Student: Which surface of the target does this antibody cover? The target is listed as bacterial calpastatin, possibly one domain of it.

Target sequence: MNPDPFNLQRFVDAQTSVYAEVLDELARGRKTTHWMWFIFPQLQALGRSGTARHYGLASKEEAAAYLRHPVLGERLRQCVDLLLGLGQTDPHAIFGSPDDLKFRSCLTLFAAVAPGESRFSDALDRFYPEGPDRLTLDLLG

Starting Fv: VH: QVQLVQSGAEVKKPGSSVKVSCKASGGSFDRYFHHWVRQAPGQGLEWIGRILPYYDDINYNQKFKGRATITADKSTSTAYMELSSLRSEDTAVYYCARWDFYDDDGIVYWGQGTLVTVSS VL: QIQLTQSPSSLSASVGDRVTITCSASSSQSYIYWYQQKPGKAPKAWIYYTDQLESGVPSRFSGSGSGTDYTLTISSLQPEDFATYYCQQGGNFELTFGGGTKVEIK

In silico complex, binder last:
């Protein structure tokens, strides 16, 4: 029996020492330190770098497992809820470039994985009136 | 490796137009920002605009809006920048640059530059 | 419109000197990027996300800063470091470059 078939532990490990700072930055509405890859993950196939391969989610099945994970799923929801509570609606002002586009990709992925959960599509509507990340949708097929 | 190869140097008269090309190698073209940046002799870098070909999403520096036209041809993996109503102060090296926004390191690939000289 | 002011516009320094270049933004930024340019060449990406060195950049270079104030530091200047350095913000909607800092040999 493999209790962690996707090795989601890599995200838990990456988040452990920085998660308090992540929440503080998000609550202030300004990301200033480097945690995008493992707090708001994207589909692996979008990128080519070693980091994109390491922290990318390879499939819808891995993303669904991430969202069901008792630590990671709760943290992702907490982060998105914090952002939804901000007065700021410009993701560039919060994340800068290119992290604003990475957040779009993350929200697109999890909205597709959990269509019955409105949080991710609500955030897409609020922050990205031009629509979801089409490249993520194309890869999901 | 990714390469951006630009068209050759041009000499133009005031009032004319120039169209610079930038051919990208390496397969994927659509999902990267293709920026245009110029540098007048002895001067700094000045952003003109950019295109994201997947969405045909184009943004211009306000200074160049109305004179600059940025396009892309996905079938040839080539970005274009056309500047009209040329003046002597448009004399510069014009660069294309690529930002791979899905990869962490924010690597911006630069073309070799295209010298455009505007003189009577 | 974001403006980036670099200081100094030029400097002269000796091999082995510690060199610091500043970039001040007209409004708070999440990240600043740095480029190195040598005469007759295209700019090279040098530092991304304020403090991350691009591949092949020597460890004597460092970046720091937050809010409106950012720096590039060379701990011990080498002959190959004589170049112009530009800071930059943006990437997906607009790019803004600082005016550049020319580092010359004394």
């Amino acid at each position: 029996m493999n209790p962690d078939p996707f090795n989601l532990q890599r995200f838990v490990d990456a988040q452990t020492s920085v998660y308090a700072e992540v929440l503080d930055e998000l609550a202030r509405g300004r990301k200033t330190t480097h945690w995008m890859w493992f707090i708001f993950p994207q589909l692996q196939a979008l990128g080519r770098s070693g980091t994109a391969r390491h922290y990318g989610l390879a499939s819808k099945e891995e993303a669904a497992a991430y969202l069901r994970h008792p630590v990671l799923g709760e943290r992702l929801r907490q982060c998105v809820d914090l952002l939804l509570g901000l007065g700021q609606t410009d993701p560039h002002a919060i994340f800068g470039s290119p992290d604003d586009l990475k957040f779009r990709s993350c929200l697109t992925l999890f909205a597709a994985v959990a269509p019955g959960e409105s949080r991710f599509s609500d955030a897409l509507d609020r922050f990205y009136p031009e629509g979801p990340d089409r490249l993520t949708l194309d890869l999901l097929g | 490796q990714v390469q951006l190869v630009q068209s050759g140097a041009e000499v133009k008269k005031p009032g004319s137009s120039v169209k610079v090309s930038c051919k990208a190698s390496g397969g994927s073209f659509d999902r990267y920002f293709h920026h245009w940046v110029r540098q007048a002799p002895g001067q700094g870098l000045e952003w003109i605009g950019r295109i994201l070909p997947y969405y045909d999403d184009i943004n211009y520096n306000q200074k160049f809006k109305g004179r600059a036209t940025i396009t892309a041809d996905k079938s040839t993996s080539t970005a274009y920048m056309e500047l009209s109503s040329l003046r002597s102060e448009d004399t510069a090296v014009y660069y294309c640059a690529r930002w791979d926004f899905y990869d962490d390191d924010g690597i911006v690939y630069w073309g070799q530059g295209t010298l455009v000289t505007v003189s009577s | 419109q974001i403006q980036l002011t670099q200081s100094p516009s030029s400097l002269s320094a000796s091999v082995g000197d510690r060199v610091t270049i500043t970039c001040s933004a007209s409004s708070s930024q999440s990240y600043i990027y740095w480029y190195q340019q040598k005469p007759g060449k295209a700019p090279k990406a040098w530092i991304y996300y304020t403090d991350q060195l691009e591949s092949g950049v020597p460890s004597r270079f460092s970046g720091s800063g937050s809010g409106t104030d950012y720096t590039l530091t060379i701990s011990s200047l080498q002959p190959e470091d004589f170049a112009t350095y530009y800071c930059q913000q943006g990437g997906n909607f607009e790019l803004t470059f600082g005016g550049g800092t020319k580092v010359e040999i004394k």

Tutor: It covers several loops and the helices beside them, where exposed leucines and a proline lie among charged and polar side chains. All structures and binding outcomes here are computed, not measured. Numbering runs sequentially along each chain. Antibody residues are marked heavy or light; the rest belong to the target.

Student: Should heavy F101M and Y102R, with light S30T and Y49L, go into affinity maturation?

Tutor: No; they are predicted to undermine binding severely. Originally, heavy Phe101 lies against Pro98 and Leu101, heavy Tyr102 against Leu46 and Leu135, and light Tyr49 against His34, Pro98 and Asp99. Light Ser30 hydrogen-bonds to the Lys31 backbone. The variant cannot be placed reliably. Removing aromatic rings and putting charge beside leucines may both hurt, but this trial cannot separate them.

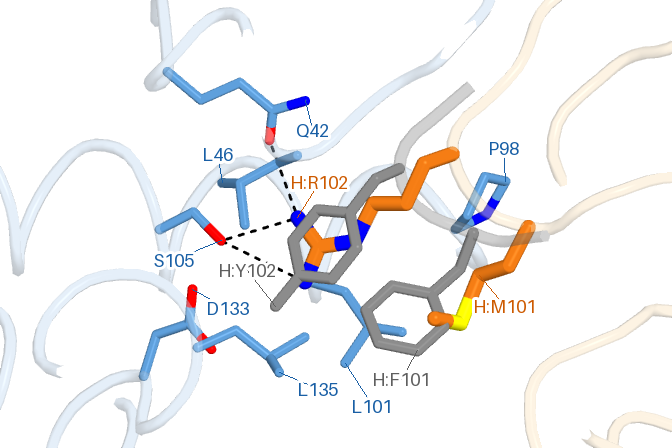
Heavy Y102R and F101M near Leu46, Pro98, Leu101 and Leu135, with old side chains gray, new ones orange and target residues blue. In every panel, a dashed line is a polar contact in that particular model; the text counts only contacts that most of the models share.

Student: What happens to binding in the light F93I variant?

Tutor: It is predicted to fall sharply. Light Phe93 only grazes Asp100, and the variant has no dependable pose. So small a contact does not explain the loss.

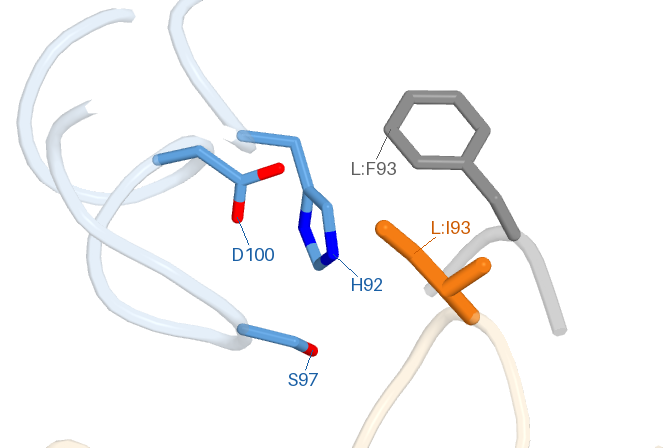
Light F93I with His92, Ser97 and Asp100.

Student: If we make light G90K, do we lose affinity?

Tutor: Yes, predicted affinity falls steeply. Light Gly90 just brushes His92 and Ser97, and with lysine no clear binding arrangement emerges. There may be no room for a long, charged side chain.

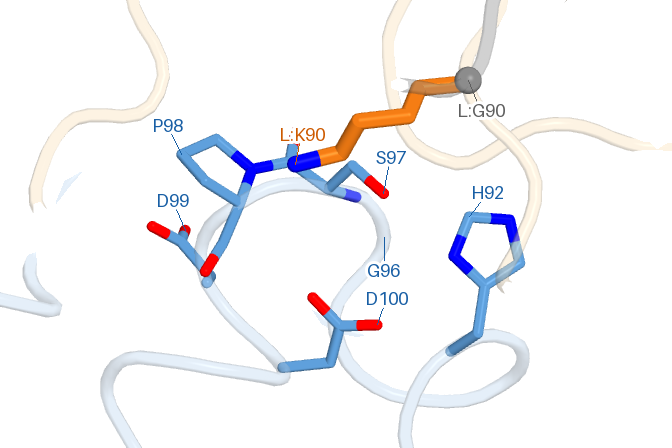
Light G90K laid onto the earlier pose, near His92, Gly96 and Ser97.

Student: Can you tell me whether heavy D103H improves or worsens binding?

Tutor: It greatly worsens modelled binding. Heavy Asp103 hydrogen-bonds to the backbone of Arg48 and Ser49 and to the Ser49 side chain. A compact carboxylate suits such clustered donors, and histidine probably cannot replace it, though the variant's placement is uncertain.

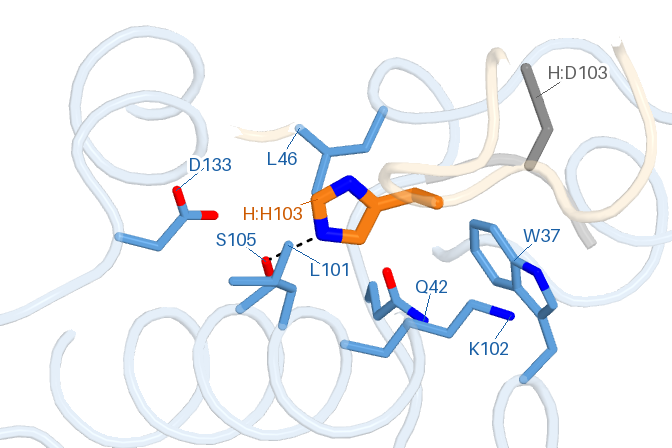
Heavy D103H with Trp37, Gln42, Leu46 and Lys102.

Student: Should heavy D30I go forward?

Tutor: No; it is expected to weaken binding badly. Heavy Asp30 has no stable target contact, and the variant settles into no trustworthy pose, so the contacts offer no explanation.

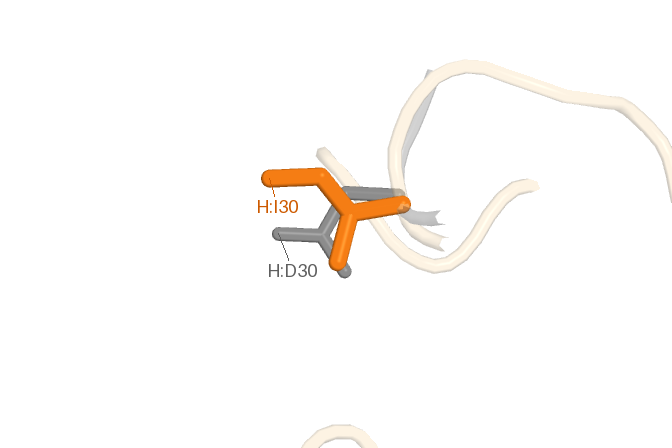
Heavy D30I laid onto the earlier pose, with no target residue close enough to draw.

Student: What happens with heavy D57E plus light S30E, N92R and F93I?

Tutor: Predicted binding goes up, and this becomes the working design. Light Glu30 trades serine's backbone hydrogen bond for a salt bridge with Lys31 and rests against Thr32 and Thr33, although it approaches the like-charged Asp99. Light Arg92 gives up contacts with Asp100 and Leu101 for a backbone-to-backbone bond with Ser97. Light Ile93 meets His92, while heavy position 57, previously out of contact, now lies near the like-charged Glu130.

Elsewhere, heavy Arg50 gains a hydrogen bond to Ser97 and light Tyr49 one to Trp37, while heavy Trp99 leaves Pro98. No single substitution can take the credit. Since light F93I is harmful alone, its effect seems to depend on its companions.

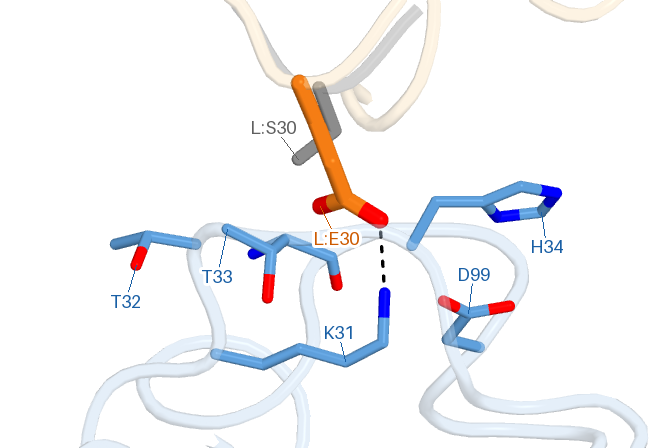
Light S30E near Lys31, Thr32, Thr33 and Asp99, with the old binder laid onto the new pose.

Student: If we add heavy Y102S to that design, do we lose affinity?

Tutor: Yes, computed affinity drops a long way. Heavy Tyr102 covers Leu46 and Leu135, hydrogen-bonds to Asp133, and reaches Gln42 and Lys102 through its backbone. The variant has no reliable placement; serine is probably too small to cover those leucines.

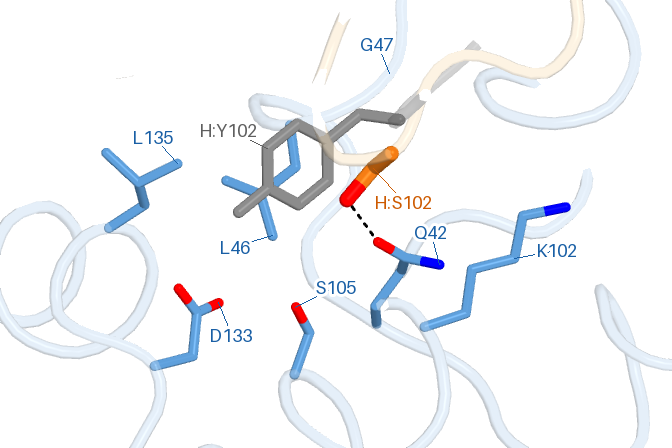
Heavy Y102S with Gln42, Leu46, Asp133 and Leu135.

Student: Does light I93G improve or worsen binding?

Tutor: It worsens predicted binding greatly. Contact with His92 disappears, the antibody shifts, and heavy Arg50 loses Ser97. The isoleucine may help hold the binding orientation.

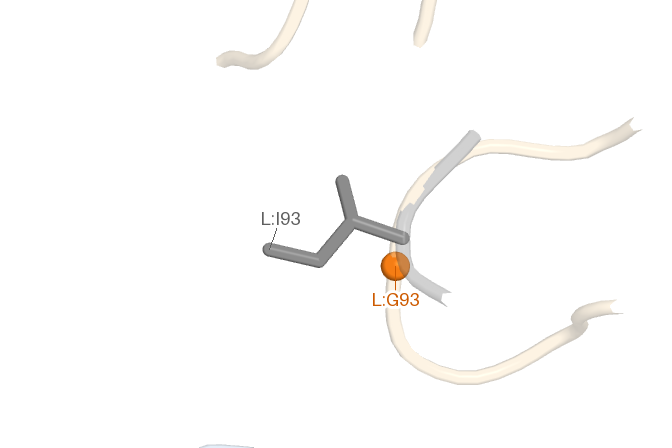
Light I93G, with the old binder laid onto the new pose and no target residue close enough to draw.

Student: Should light I93N go into the maturation round?

Tutor: No; it is predicted to weaken binding. Again His92 is released, the pose moves, and heavy Arg50 loses Ser97. Taken with glycine, this suggests that the working design needs hydrophobic bulk here, which polar asparagine cannot supply.

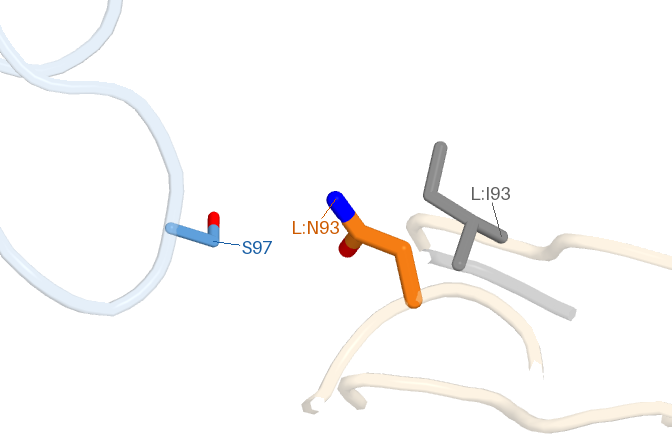
Light I93N near Ser97, with the old binder laid onto the new pose.

Student: What happens to binding with heavy F101V?

Tutor: It is expected to rise, so the substitution joins the working design. Valine keeps phenylalanine's contact with Leu101 but loses Pro98 and the backbone bond to Lys102. Heavy Phe33 now reaches Pro98, and heavy Tyr102 settles against Gln42 while losing its bonds to Lys102 and Asp133. A smaller hydrophobic residue may let its neighbours fit better.

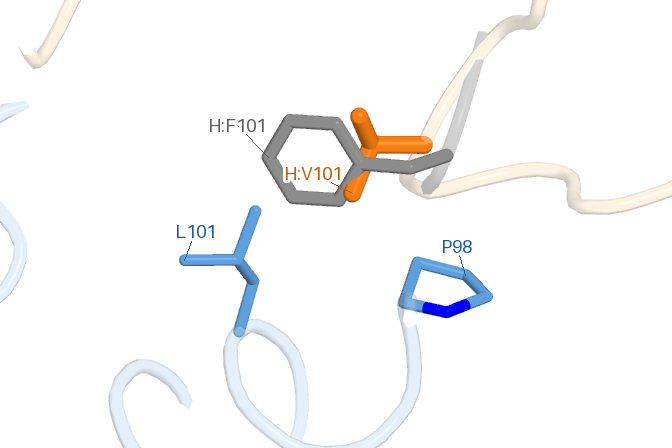
Heavy F101V with Pro98 and Leu101.

Student: If we make heavy R31G and Y54V with light E30N and G91N, do we lose affinity?

Tutor: Yes, modelled affinity falls sharply. Heavy Gly31 loses arginine's bond to the Leu46 backbone and most of its contact with Leu135. Heavy Val54 keeps the backbone bond to Arg134 but no longer lies against it. Light Asn30 exchanges the Lys31 salt bridge for a backbone hydrogen bond, while light Asn91 retains the bond to Ser97. The losses plausibly add up, but their shares are unknown.

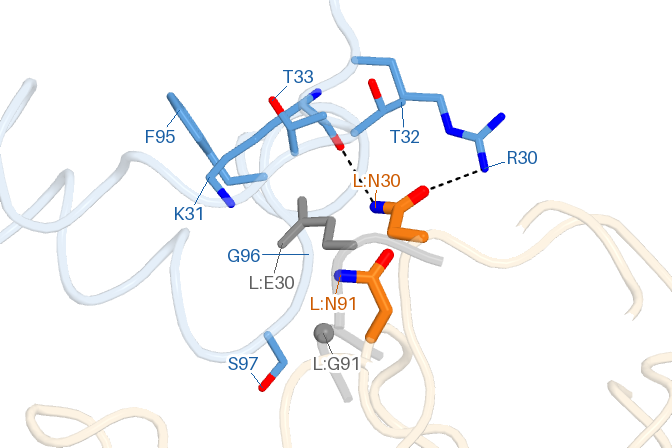
Light E30N and G91N with Lys31, Thr32 and Ser97.

Student: Do heavy Y32E, F33M and R98W with light Y49M improve or worsen binding?

Tutor: They worsen it severely in the prediction. Heavy Glu32 loses tyrosine's hydrogen bond to Arg48 and forms no salt bridge in return. Heavy Met33 keeps Pro98 but loses Leu101. Heavy Trp98 removes a like charge near Arg48 without making steady contact. Light Met49 loses Trp37 and only skims His34 and Thr51, and the pose shifts. The original rings may matter for fit, though none is isolated here.

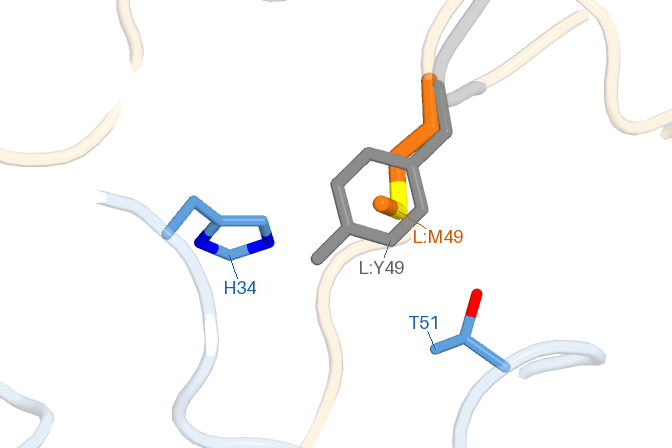
Light Y49M near His34 and Thr51, with the old binder laid onto the new pose.

Student: Should light G91N go forward on its own?

Tutor: No; computed binding is weaker. The backbone bond to Ser97 survives, but heavy Asp104 moves from Pro98 to Trp37, and heavy Arg31 loses its bond to Leu46. Glycine may permit a loop shape that asparagine disturbs.

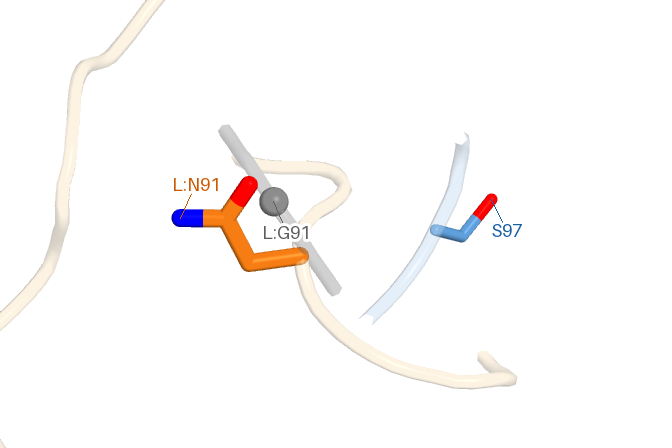
Light G91N with Ser97.

Student: What happens with heavy R31T, Y32S, D100G and Y102F?

Tutor: Predicted binding goes far down, with no convincing pose. In the working design, heavy Arg31 and Tyr102 both engage Leu46 and Leu135, while Arg48 takes a hydrogen bond from heavy Tyr32 and a salt bridge from heavy Asp100. Removing those Arg48 partners is one possible cause among the combined changes.

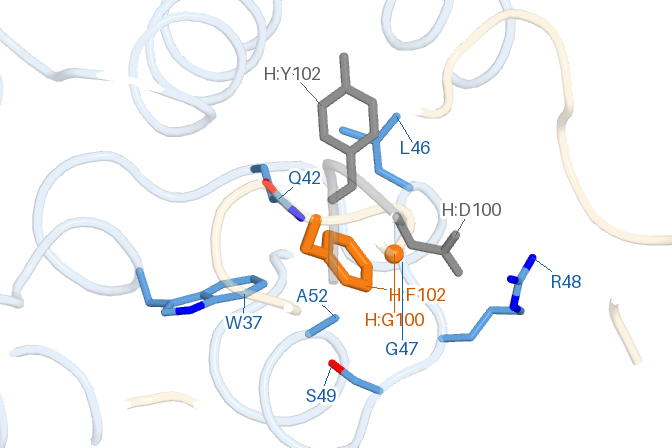
Heavy Y102F and D100G laid onto the earlier pose, near Gln42, Leu46 and Arg48.

Student: If we make heavy D56G, do we lose affinity?

Tutor: Yes, a large loss is predicted. Neither residue makes lasting contact with the target, so the contacts leave this unexplained.

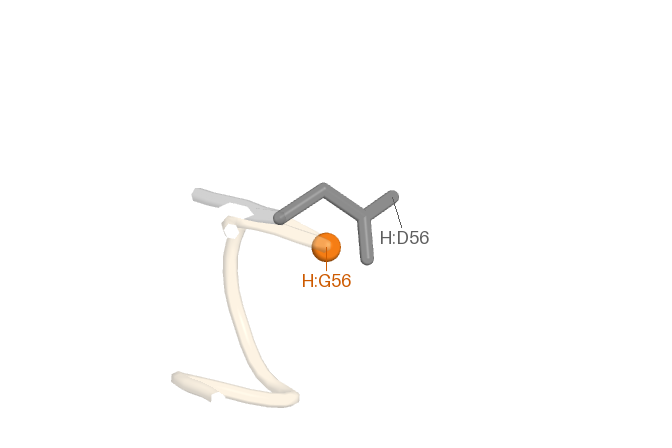
Heavy D56G, with no target residue close enough to draw.

Student: Which design comes out best overall?

Tutor: The one carrying heavy D57E and F101V with light S30E, N92R and F93I. It is predicted to bind far better than the start, with moderate confidence in its interface.

Final Fv: VH: QVQLVQSGAEVKKPGSSVKVSCKASGGSFDRYFHHWVRQAPGQGLEWIGRILPYYDEINYNQKFKGRATITADKSTSTAYMELSSLRSEDTAVYYCARWDVYDDDGIVYWGQGTLVTVSS VL: QIQLTQSPSSLSASVGDRVTITCSASSSQEYIYWYQQKPGKAPKAWIYYTDQLESGVPSRFSGSGSGTDYTLTISSLQPEDFATYYCQQGGRIELTFGGGTKVEIK

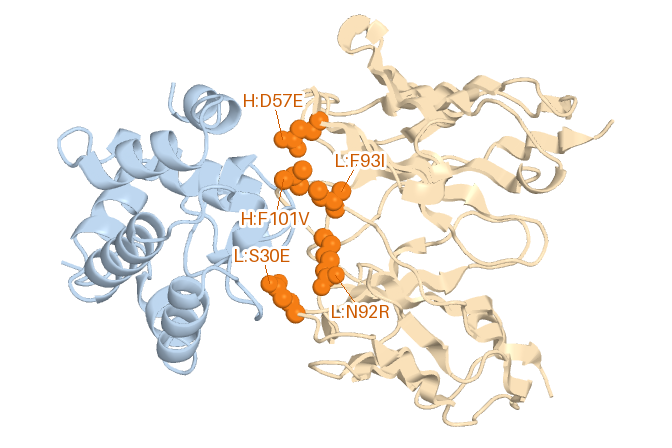
The final complex, with the target pale blue, the binder pale orange and side chains that differ from the start as orange spheres.

Student: What does this target want from a binder?

Tutor: In heavy CDR3, the predictions favor a compact hydrophobic residue at 101 against Leu101, tyrosine at 102 over Leu46 and Leu135, and aspartate at 103 for the Arg48–Ser49 loop. In the light chain, they favor glycine at 90 and 91 and, alongside its accompanying substitutions, isoleucine at 93 against His92.

Combined trials give more tentative support to light Glu30 facing Lys31, heavy Tyr32 and Asp100 holding Arg48, and aromatic rings at heavy 33 and light 49. The predictions argue against shrinking heavy Tyr102 to serine, making light 93 tiny or polar, and assuming that heavy Asp30 and Asp56 are free to change because they lack target contacts.